# Mutating a minibinder against a DUF5655 protein

The target is a DUF5655 domain-containing protein from an Acidimicrobiales bacterium, or possibly one domain of it.

Target sequence: MCSPGLSLDDYFASAKPWEEPIFTVVRDHIATLGPVIVDPLRMGIKFKNGPMFLQLRSMKKWVALGFSLGTRLTSDRLSRKVIDYNNKYFHVINIDDPAMIDDEILGWITQAYHFVGGTHHDRPGSDPMVPDDIDDDLFNGKRS

The 85-residue minibinder starts as: RPARFFLGNGALVILPPLSPEERAEQIEYIAEYADALERGEPAPEPEARLEALYRRWKARGGTQTRIVPLPVFREMRERARRARQ

The predicted pose of the binder on its target:
């Protein structure tokens, strides 16, 4: 069954005006890391390196920038309680201005990219640095 | 500088539903467009082909894209060229 997703164009056609500048800062950084699937949905945009490592969730007056690490951060910048699930730690930072996304946050996004990629890349033929004809659902780690 | 297909340091590649032929065409036209952009030249044919492909893809329910860094994208093009041999 197909996911009820949107194209990026259609997502931003109905998005709040601050969402696209925030997405752009994140997108430009991610383009330096490696291949990333961008999956826009009704409530936000998921970024996947196999599993999702980053989510930009649309909120009433901000974007909730969520990311998964293998360790728990202890930073005053976190906007919510860190959620522990199966040795993954989900962190959220509320972003209402793209200028809030500095080298520290970009560094955490980089760590999240590599954390989920490390747990996904043990399988033969699943090198995200050189994309091939792998089914997107299988690449998204639905089997794990 | 079309934001839809080129990000300055990478490419935005549309994902299935897409035929193998369309995937190969996308790779070649993005590369041709990127080469022209690097030279400061217009690339109306690659741009028109990519736009037509994008519209067909959306009509089929396409939603997902992949951000691909330039070094990785160059490898994708090389693989596609070998596959045509």
């Amino acid at each position: 069954m197909c996911s009820p997703g949107l194209s990026l164009d259609d997502y931003f056609a109905s998005a709040k005006p601050w969402e696209e500048p925030i997405f752009t800062v994140v997108r430009d950084h991610i383009a330096t890391l490696g291949p990333v699937i961008v999956d826009p949905l009704r409530m936000g945009i998921k970024f996947k390196n196999g599993p999702m490592f980053l989510q930009l969730r649309s909120m009433k007056k901000w974007v909730a920038l969520g990311f998964s690490l293998g360790t728990r951060l202890t930073s005053d910048r976190l906007s919510r309680k860190v959620i522990d699930y199966n040795n993954k730690y989900f962190h959220v930072i509320n972003i209402d201005d793209p200028a809030m996304i500095d080298d520290e946050i970009l560094g955490w996004i980089t760590q999240a990219y590599h954390f989920v990629g490390g747990t996904h890349h043990d399988r033969p033929g699943s090198d995200p640095m050189v994309p091939d004809d792998i089914d997107d659902d299988l690449f998204n780690g639905k089997r794990s | 500088r079309p934001a839809r297909f080129f990000l300055g340091n990478g490419a935005l590649v549309i994902l299935p539903p897409l035929s193998p032929e369309e995937r190969a065409e996308q790779i070649e036209y993005i590369a041709e467009y990127a080469d022209a952009l690097e030279r400061g030249e217009p690339a109306p044919e690659p741009e028109a082909r990519l736009e037509a492909l994008y519209r067909r893809w959306k009509a089929r329910g396409g939603t997902q894209t992949r951000i691909v860094p330039l070094p990785v994208f160059r490898e994708m093009r090389e693989r596609a060229r070998r596959a045509r041999q």

The target's site combines a strand running from Val36 to Pro40, a helical face bearing Arg27, Asp28 and Ala31, and an acidic patch at Asp9 and Asp10. The binder's second strand pairs with that target strand through backbone hydrogen bonds.

All structures and binding verdicts here come from computation, not measurement. Each mutant is compared with the parent sequence, the best design so far, and its mutations are kept only if it becomes the new parent. Mutated positions always belong to the binder.

## Y54K

Tyr54, in the third helix, hydrogen-bonds to the target's Asp9 and rests against it. The lysine mutant is predicted to bind worse. Lys54 forms a salt bridge with Asp9, but the binder shifts, suggesting that charge alone cannot replace the ring's fit.

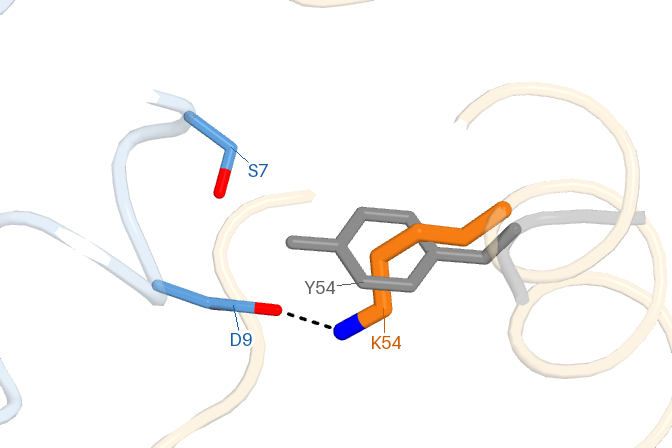
Y54K beside target Ser7 and Asp9, with the old side chain gray, the new one orange and target residues blue. These views use one predicted model apiece and draw its polar contacts as dashes; the discussion ignores those that don't recur across predictions.

## R79M

Arg79, in the fourth helix, leans on the target's Val130. Methionine is predicted to be severely damaging, leaving no reliable binding arrangement. Losing a positive charge near an acidic stretch of the target may matter, though the original contact hardly explains so large an effect.

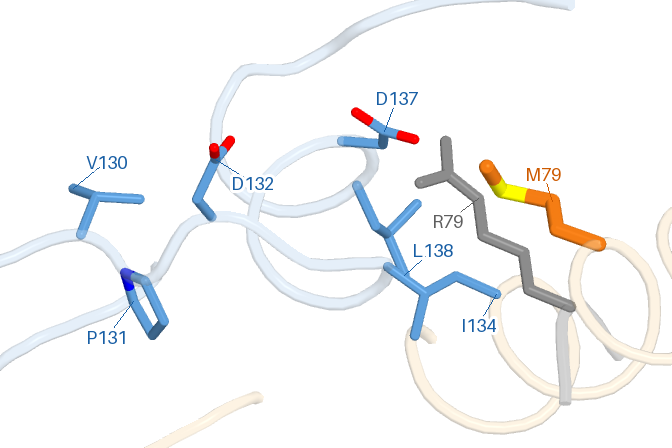
R79M with target Val130, Pro131, Asp132 and Asp137.

## R66F

On the second strand, Arg66 touches the target's Pro35, Ile37 and Pro131 and forms a salt bridge with Asp136. With phenylalanine, the design is predicted to bind better and becomes the parent sequence. The ring gives up the salt bridge but keeps the nonpolar contacts, while a shift brings binder Ile67 against target Arg27 and Val36. Better packing along the strand may be responsible.

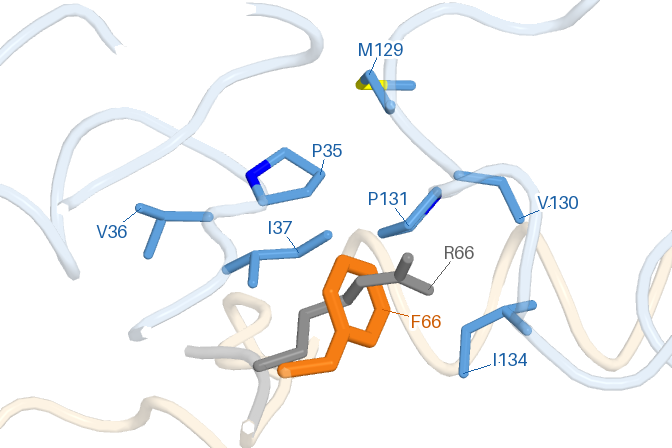
R66F among target Pro35, Ile37 and Pro131.

## V68F

Val68, further along that strand, only grazes the target's Pro35. By the model, the phenylalanine mutant is far less likely to bind. No dependable complex emerges, perhaps because the ring needs more room than this position offers.

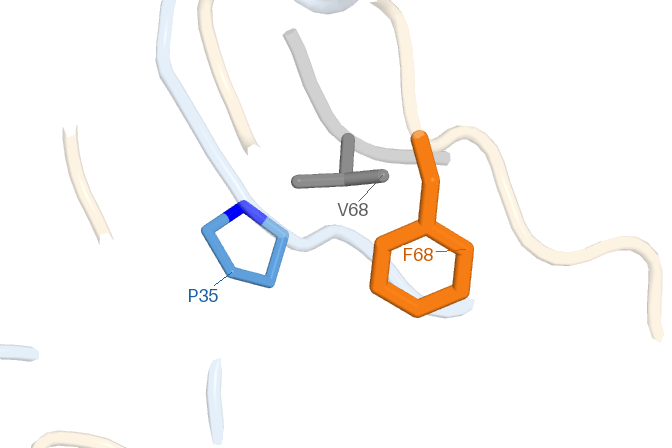
V68F next to target Pro35.

## V68K

The same valine, at the edge of target Pro35, now becomes lysine. Predicted binding is far worse, again without a convincing placement. Both replacements are longer and lack valine's strand-favoring beta branch, so size or strand shape could explain the pair.

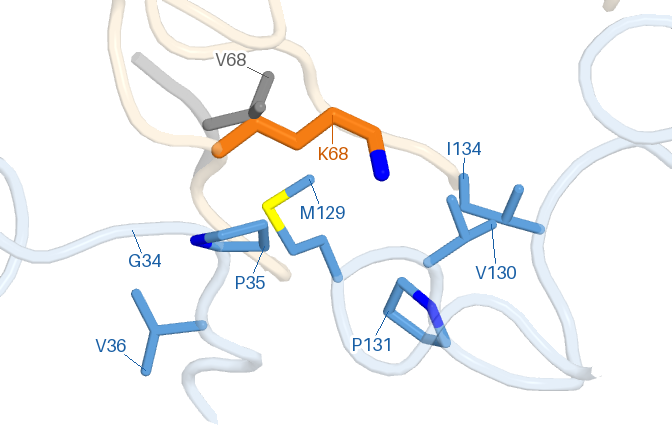
V68K overlaid on the parent's pose, near target Gly34, Pro35 and Val36.

## Y54D

Here aspartate replaces the Tyr54 that hydrogen-bonds to target Asp9. The mutation is predicted to be highly damaging. Asp54 finds no lasting partner, and binder Arg4 and Lys58 lose their salt bridges to Asp9 and Asp10. Like lysine, aspartate removes the ring, and it probably adds charge repulsion too.

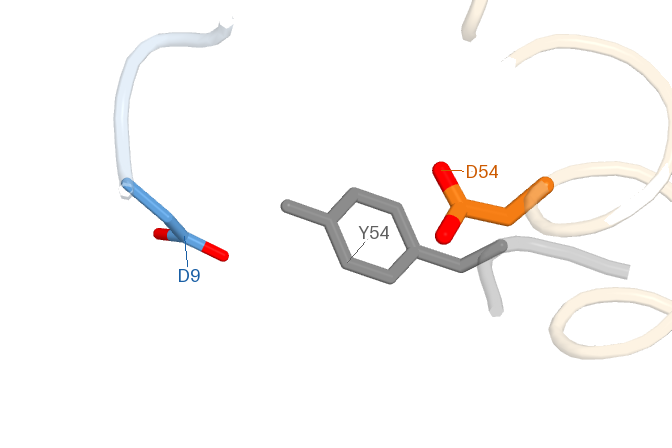
Y54D and target Asp9.

## T65V

Thr65 pairs its backbone with the target's Val38. Valine is predicted to be advantageous and joins Phe66 in the parent sequence. The backbone bond survives, and the side chain now nestles against Val38. Trading a hydroxyl for a methyl likely suits this nonpolar neighbor while preserving the branched shape.

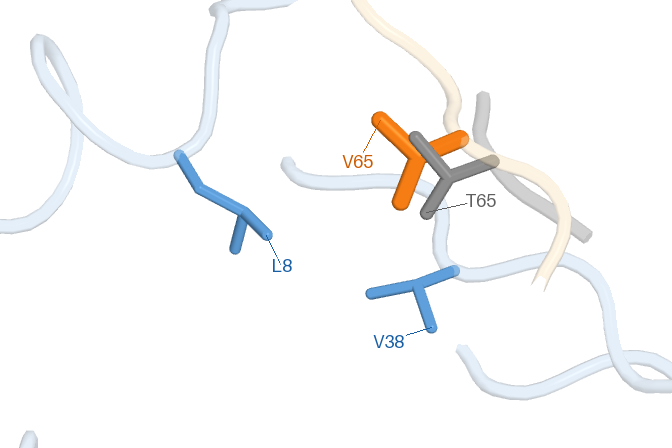
T65V with target Leu8 and Val38.

## T63S/F66R

Loop residue Thr63 sits against target Gly5 and Leu6, while Phe66, in the current parent, covers Pro35, Val36 and Ile134. The double mutant is predicted to bind worse. Ser63 retains its partners, whereas Arg66 moves to Ile37 as the binder shifts. This comparison alone cannot divide the blame.

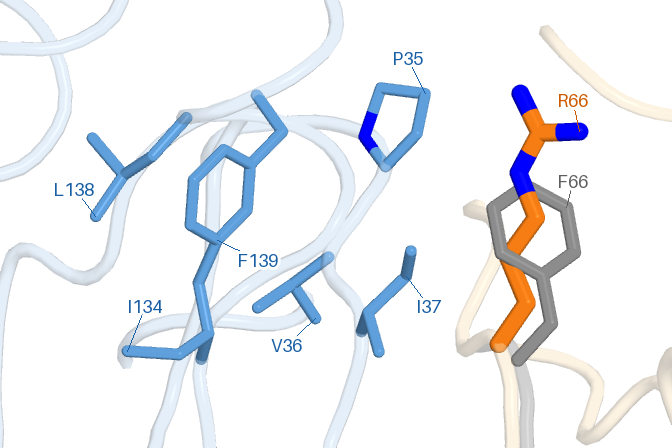
F66R in the T63S/F66R mutant, with target Pro35, Val36, Ile37 and Ile134.

## P17G/F66R

Pro17 lies in a loop with no consistent target contact, and Phe66 meets target Pro35, Val36 and Ile134. Together, the mutations are predicted to be tolerated, with about equal binding, so the parent stays. Gly17 makes no steady contact either, and Arg66 keeps Ile134. A more flexible loop might help accommodate the arginine.

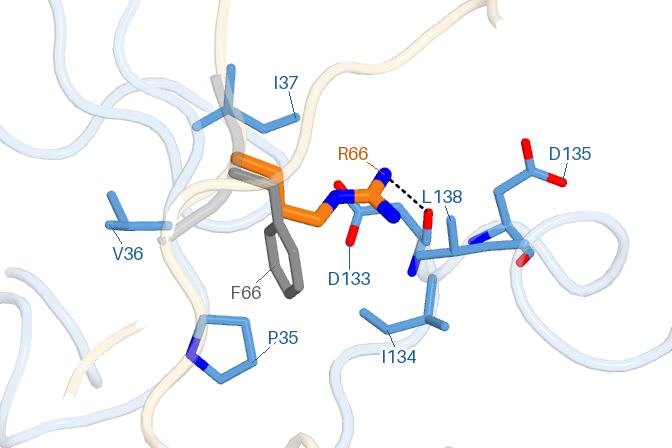
F66R in the P17G/F66R mutant, near target Pro35, Ile134 and Asp135.

## F66R

Now arginine alone replaces the ring lying on target Pro35, Val36 and Ile134. The model makes this mutant less likely to bind. Arg66 rests on Ile37 in a shifted complex, so lost ring packing is a plausible cost. This mutation could account for the T63S/F66R result, and P17G seems to offset it.

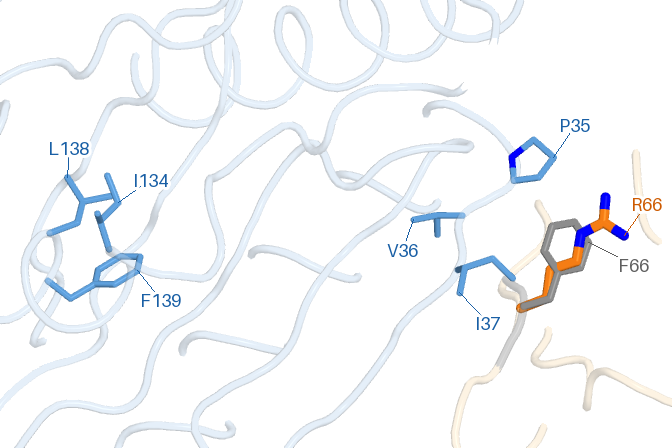
F66R with target Pro35, Val36, Ile37 and Ile134.

## K58N

Lys58, in the third helix, lies against target Ser7 and forms a salt bridge with Asp10. Asparagine is predicted to bind worse. Short and neutral, it scarcely reaches either residue, and binder Tyr54 loses its hydrogen bond to Asp9. The acidic patch appears to favor a long, positive side chain here.

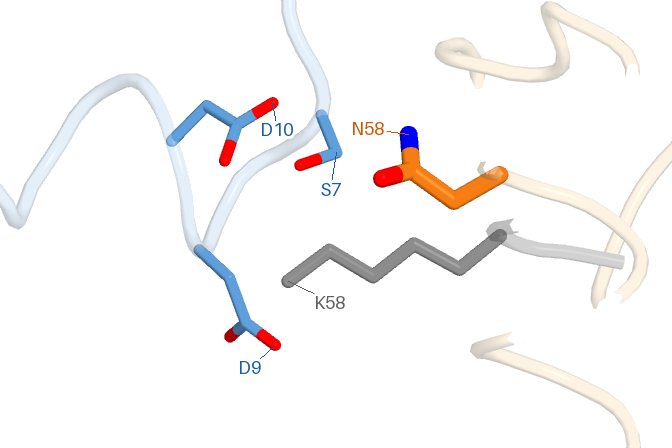
K58N facing target Ser7, Asp9 and Asp10.

## P16L

Pro16 is a loop residue without a regular partner on the target. Leucine is predicted to be damaging. It gains no partner itself, but the binder moves: Leu12 reaches target Ala31, while Val65 loses its packing on Val38 and Phe66 leaves Pro35. The effect looks indirect, perhaps through a change in loop shape.

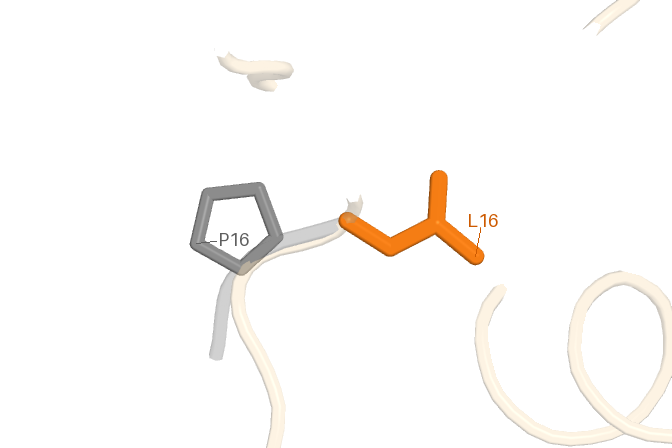
P16L, with the parent overlaid on the new pose and no target residue close enough to draw.

## F73T

Phe73, in the fourth helix, rests on the target's Phe139. With threonine, predicted binding is worse. The smaller, polar residue has no stable target contact, so losing the aromatic pairing is a likely cause.

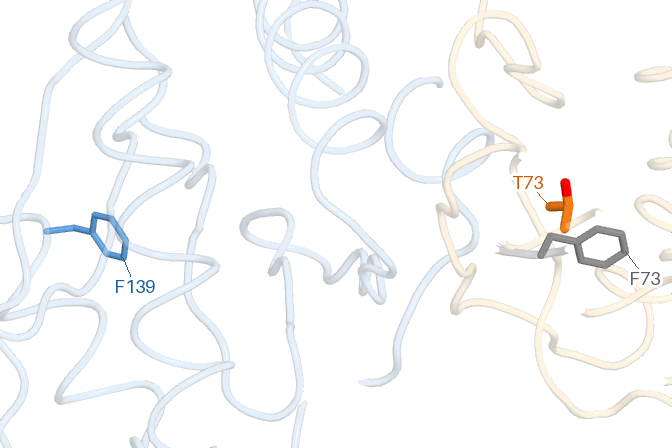
F73T near target Phe139.

## V65Y

Val65 meets target Val38 through both backbone and side chain. The tyrosine mutant is less likely to bind, by the model. Tyr65 keeps both interactions and adds target Leu8, yet the binder shifts. Its bulk may disturb a fit that compact valine achieves easily.

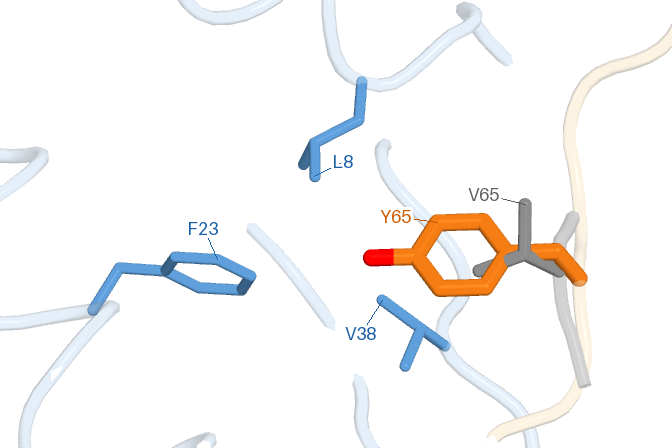
V65Y among target Leu8, Phe23 and Val38.

## F66H/F73W

Phe66 packs against target Pro35, Val36 and Ile134, and Phe73 against Phe139. Replacing both is predicted to be damaging. His66 settles on Ile37, and Trp73 has no persistent contact. Neither new ring reproduces the old packing, though their separate effects are unknown.

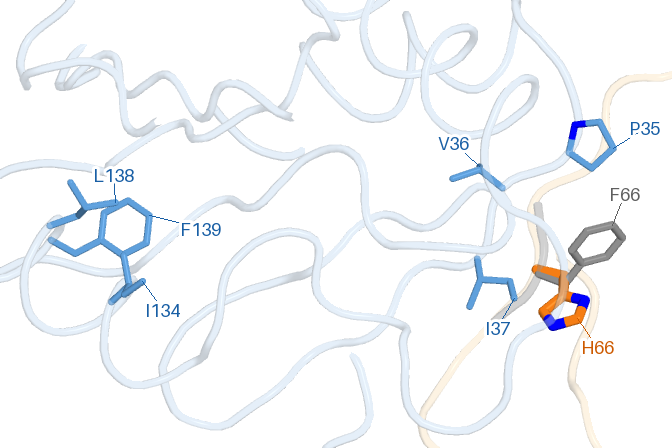
F66H in the F66H/F73W mutant, with target Pro35, Ile37 and Ile134.

## I67T

Ile67 bonds to the backbone of target Val36 and tucks its side chain among Arg27, Ala31, Val36 and Val38. The threonine mutant is predicted to bind far worse, and the model cannot place it with confidence. A small polar group probably leaves this largely nonpolar hollow underfilled.

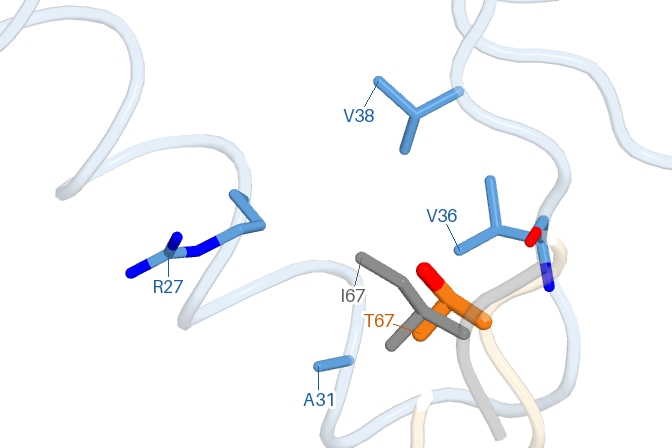
I67T overlaid on the parent's pose, amid target Arg27, Ala31, Val36 and Val38.

## R84T

Near the binder's C-terminus, Arg84 just brushes target Asn140. Threonine is predicted to leave binding about the same and is not kept. It touches Asn140 just as lightly, as befits a peripheral position. Elsewhere, binder Arg23 gains a salt bridge to target Asp137 without evident benefit.

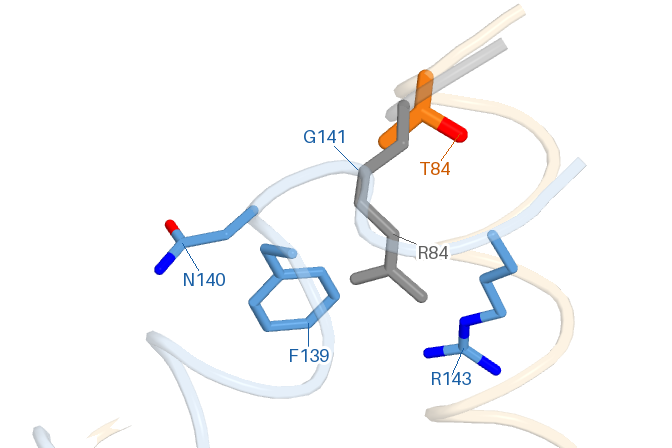
R84T near target Phe139 and Asn140, with the parent overlaid on the new pose.

## I67W

Tryptophan now takes Ile67's place among target Arg27, Ala31, Val36 and Val38. A large loss of binding is predicted. Trp67 keeps the backbone bond and reaches Phe23, but gives up packing on Ala31 and Val36, and binder Asn9 loses its bond to the backbone of target Asp28. The hollow can apparently be overfilled as well as underfilled.

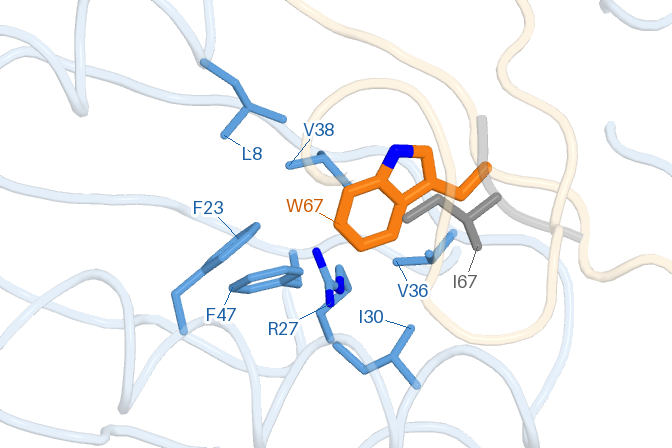
I67W with target Phe23, Arg27, Val36 and Val38.

## P16L/F66R

This mutant changes both Pro16, which has no steady target contact, and Phe66, which lies on target Pro35, Val36 and Ile134. It is predicted to bind better and becomes the parent sequence, although each mutation alone was predicted to be damaging.

Leu16 still has no regular partner, and Arg66 rests on Ile37. As the binder shifts, its Leu12 packs against target Arg27 and Ala31, and its Asn9 trades a hydrogen bond with Asp28's backbone for one with the side chain. These gains may outweigh the lost contacts of binder Arg4 and Leu7, though the contacts do not reveal why both mutations are needed.

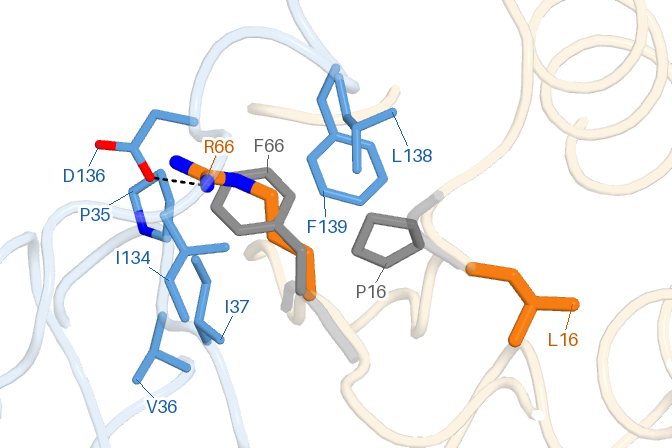
F66R in the P16L/F66R mutant, with target Pro35, Ile37 and Asp136.

## The resulting design

The best design overall carries P16L/T65V, with position 66 back at its original arginine. Its interface is modelled with confidence, and it is predicted to bind far better than the starting design.

Final sequence: RPARFFLGNGALVILLPLSPEERAEQIEYIAEYADALERGEPAPEPEARLEALYRRWKARGGTQVRIVPLPVFREMRERARRARQ

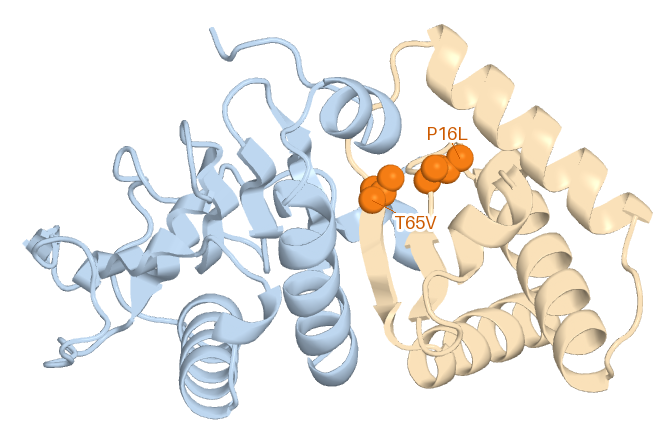
The final complex, with the target pale blue, the binder pale orange and side chains that differ from the start as orange spheres.

## What this target wants

The predictions favor a binder strand paired with the target's Val36 and Val38, carrying compact, branched, nonpolar side chains: valine at 65, isoleucine at 67 and valine at 68. Bulky rings fare poorly at all these positions, as do threonine at 67 and lysine at 68.

At the target's acidic patch, the model prefers binder Tyr54 as a hydrogen-bond donor and Lys58 for reach and positive charge. Avoid a charged residue at 54, especially an acid. In the final model, binder Asn9 and Leu12 also engage the target helix at Arg27, Asp28 and Ala31.

Position 66 depends on context: phenylalanine is favored over arginine while prolines 16 and 17 remain, and arginine once Leu16 is present. Phe73 and Arg79 seem worth keeping, although neither is among the final model's main contacts, while position 84 tolerates threonine. Above all, the predictions reward side chains that fit, since extra contacts from oversized ones bring no net gain.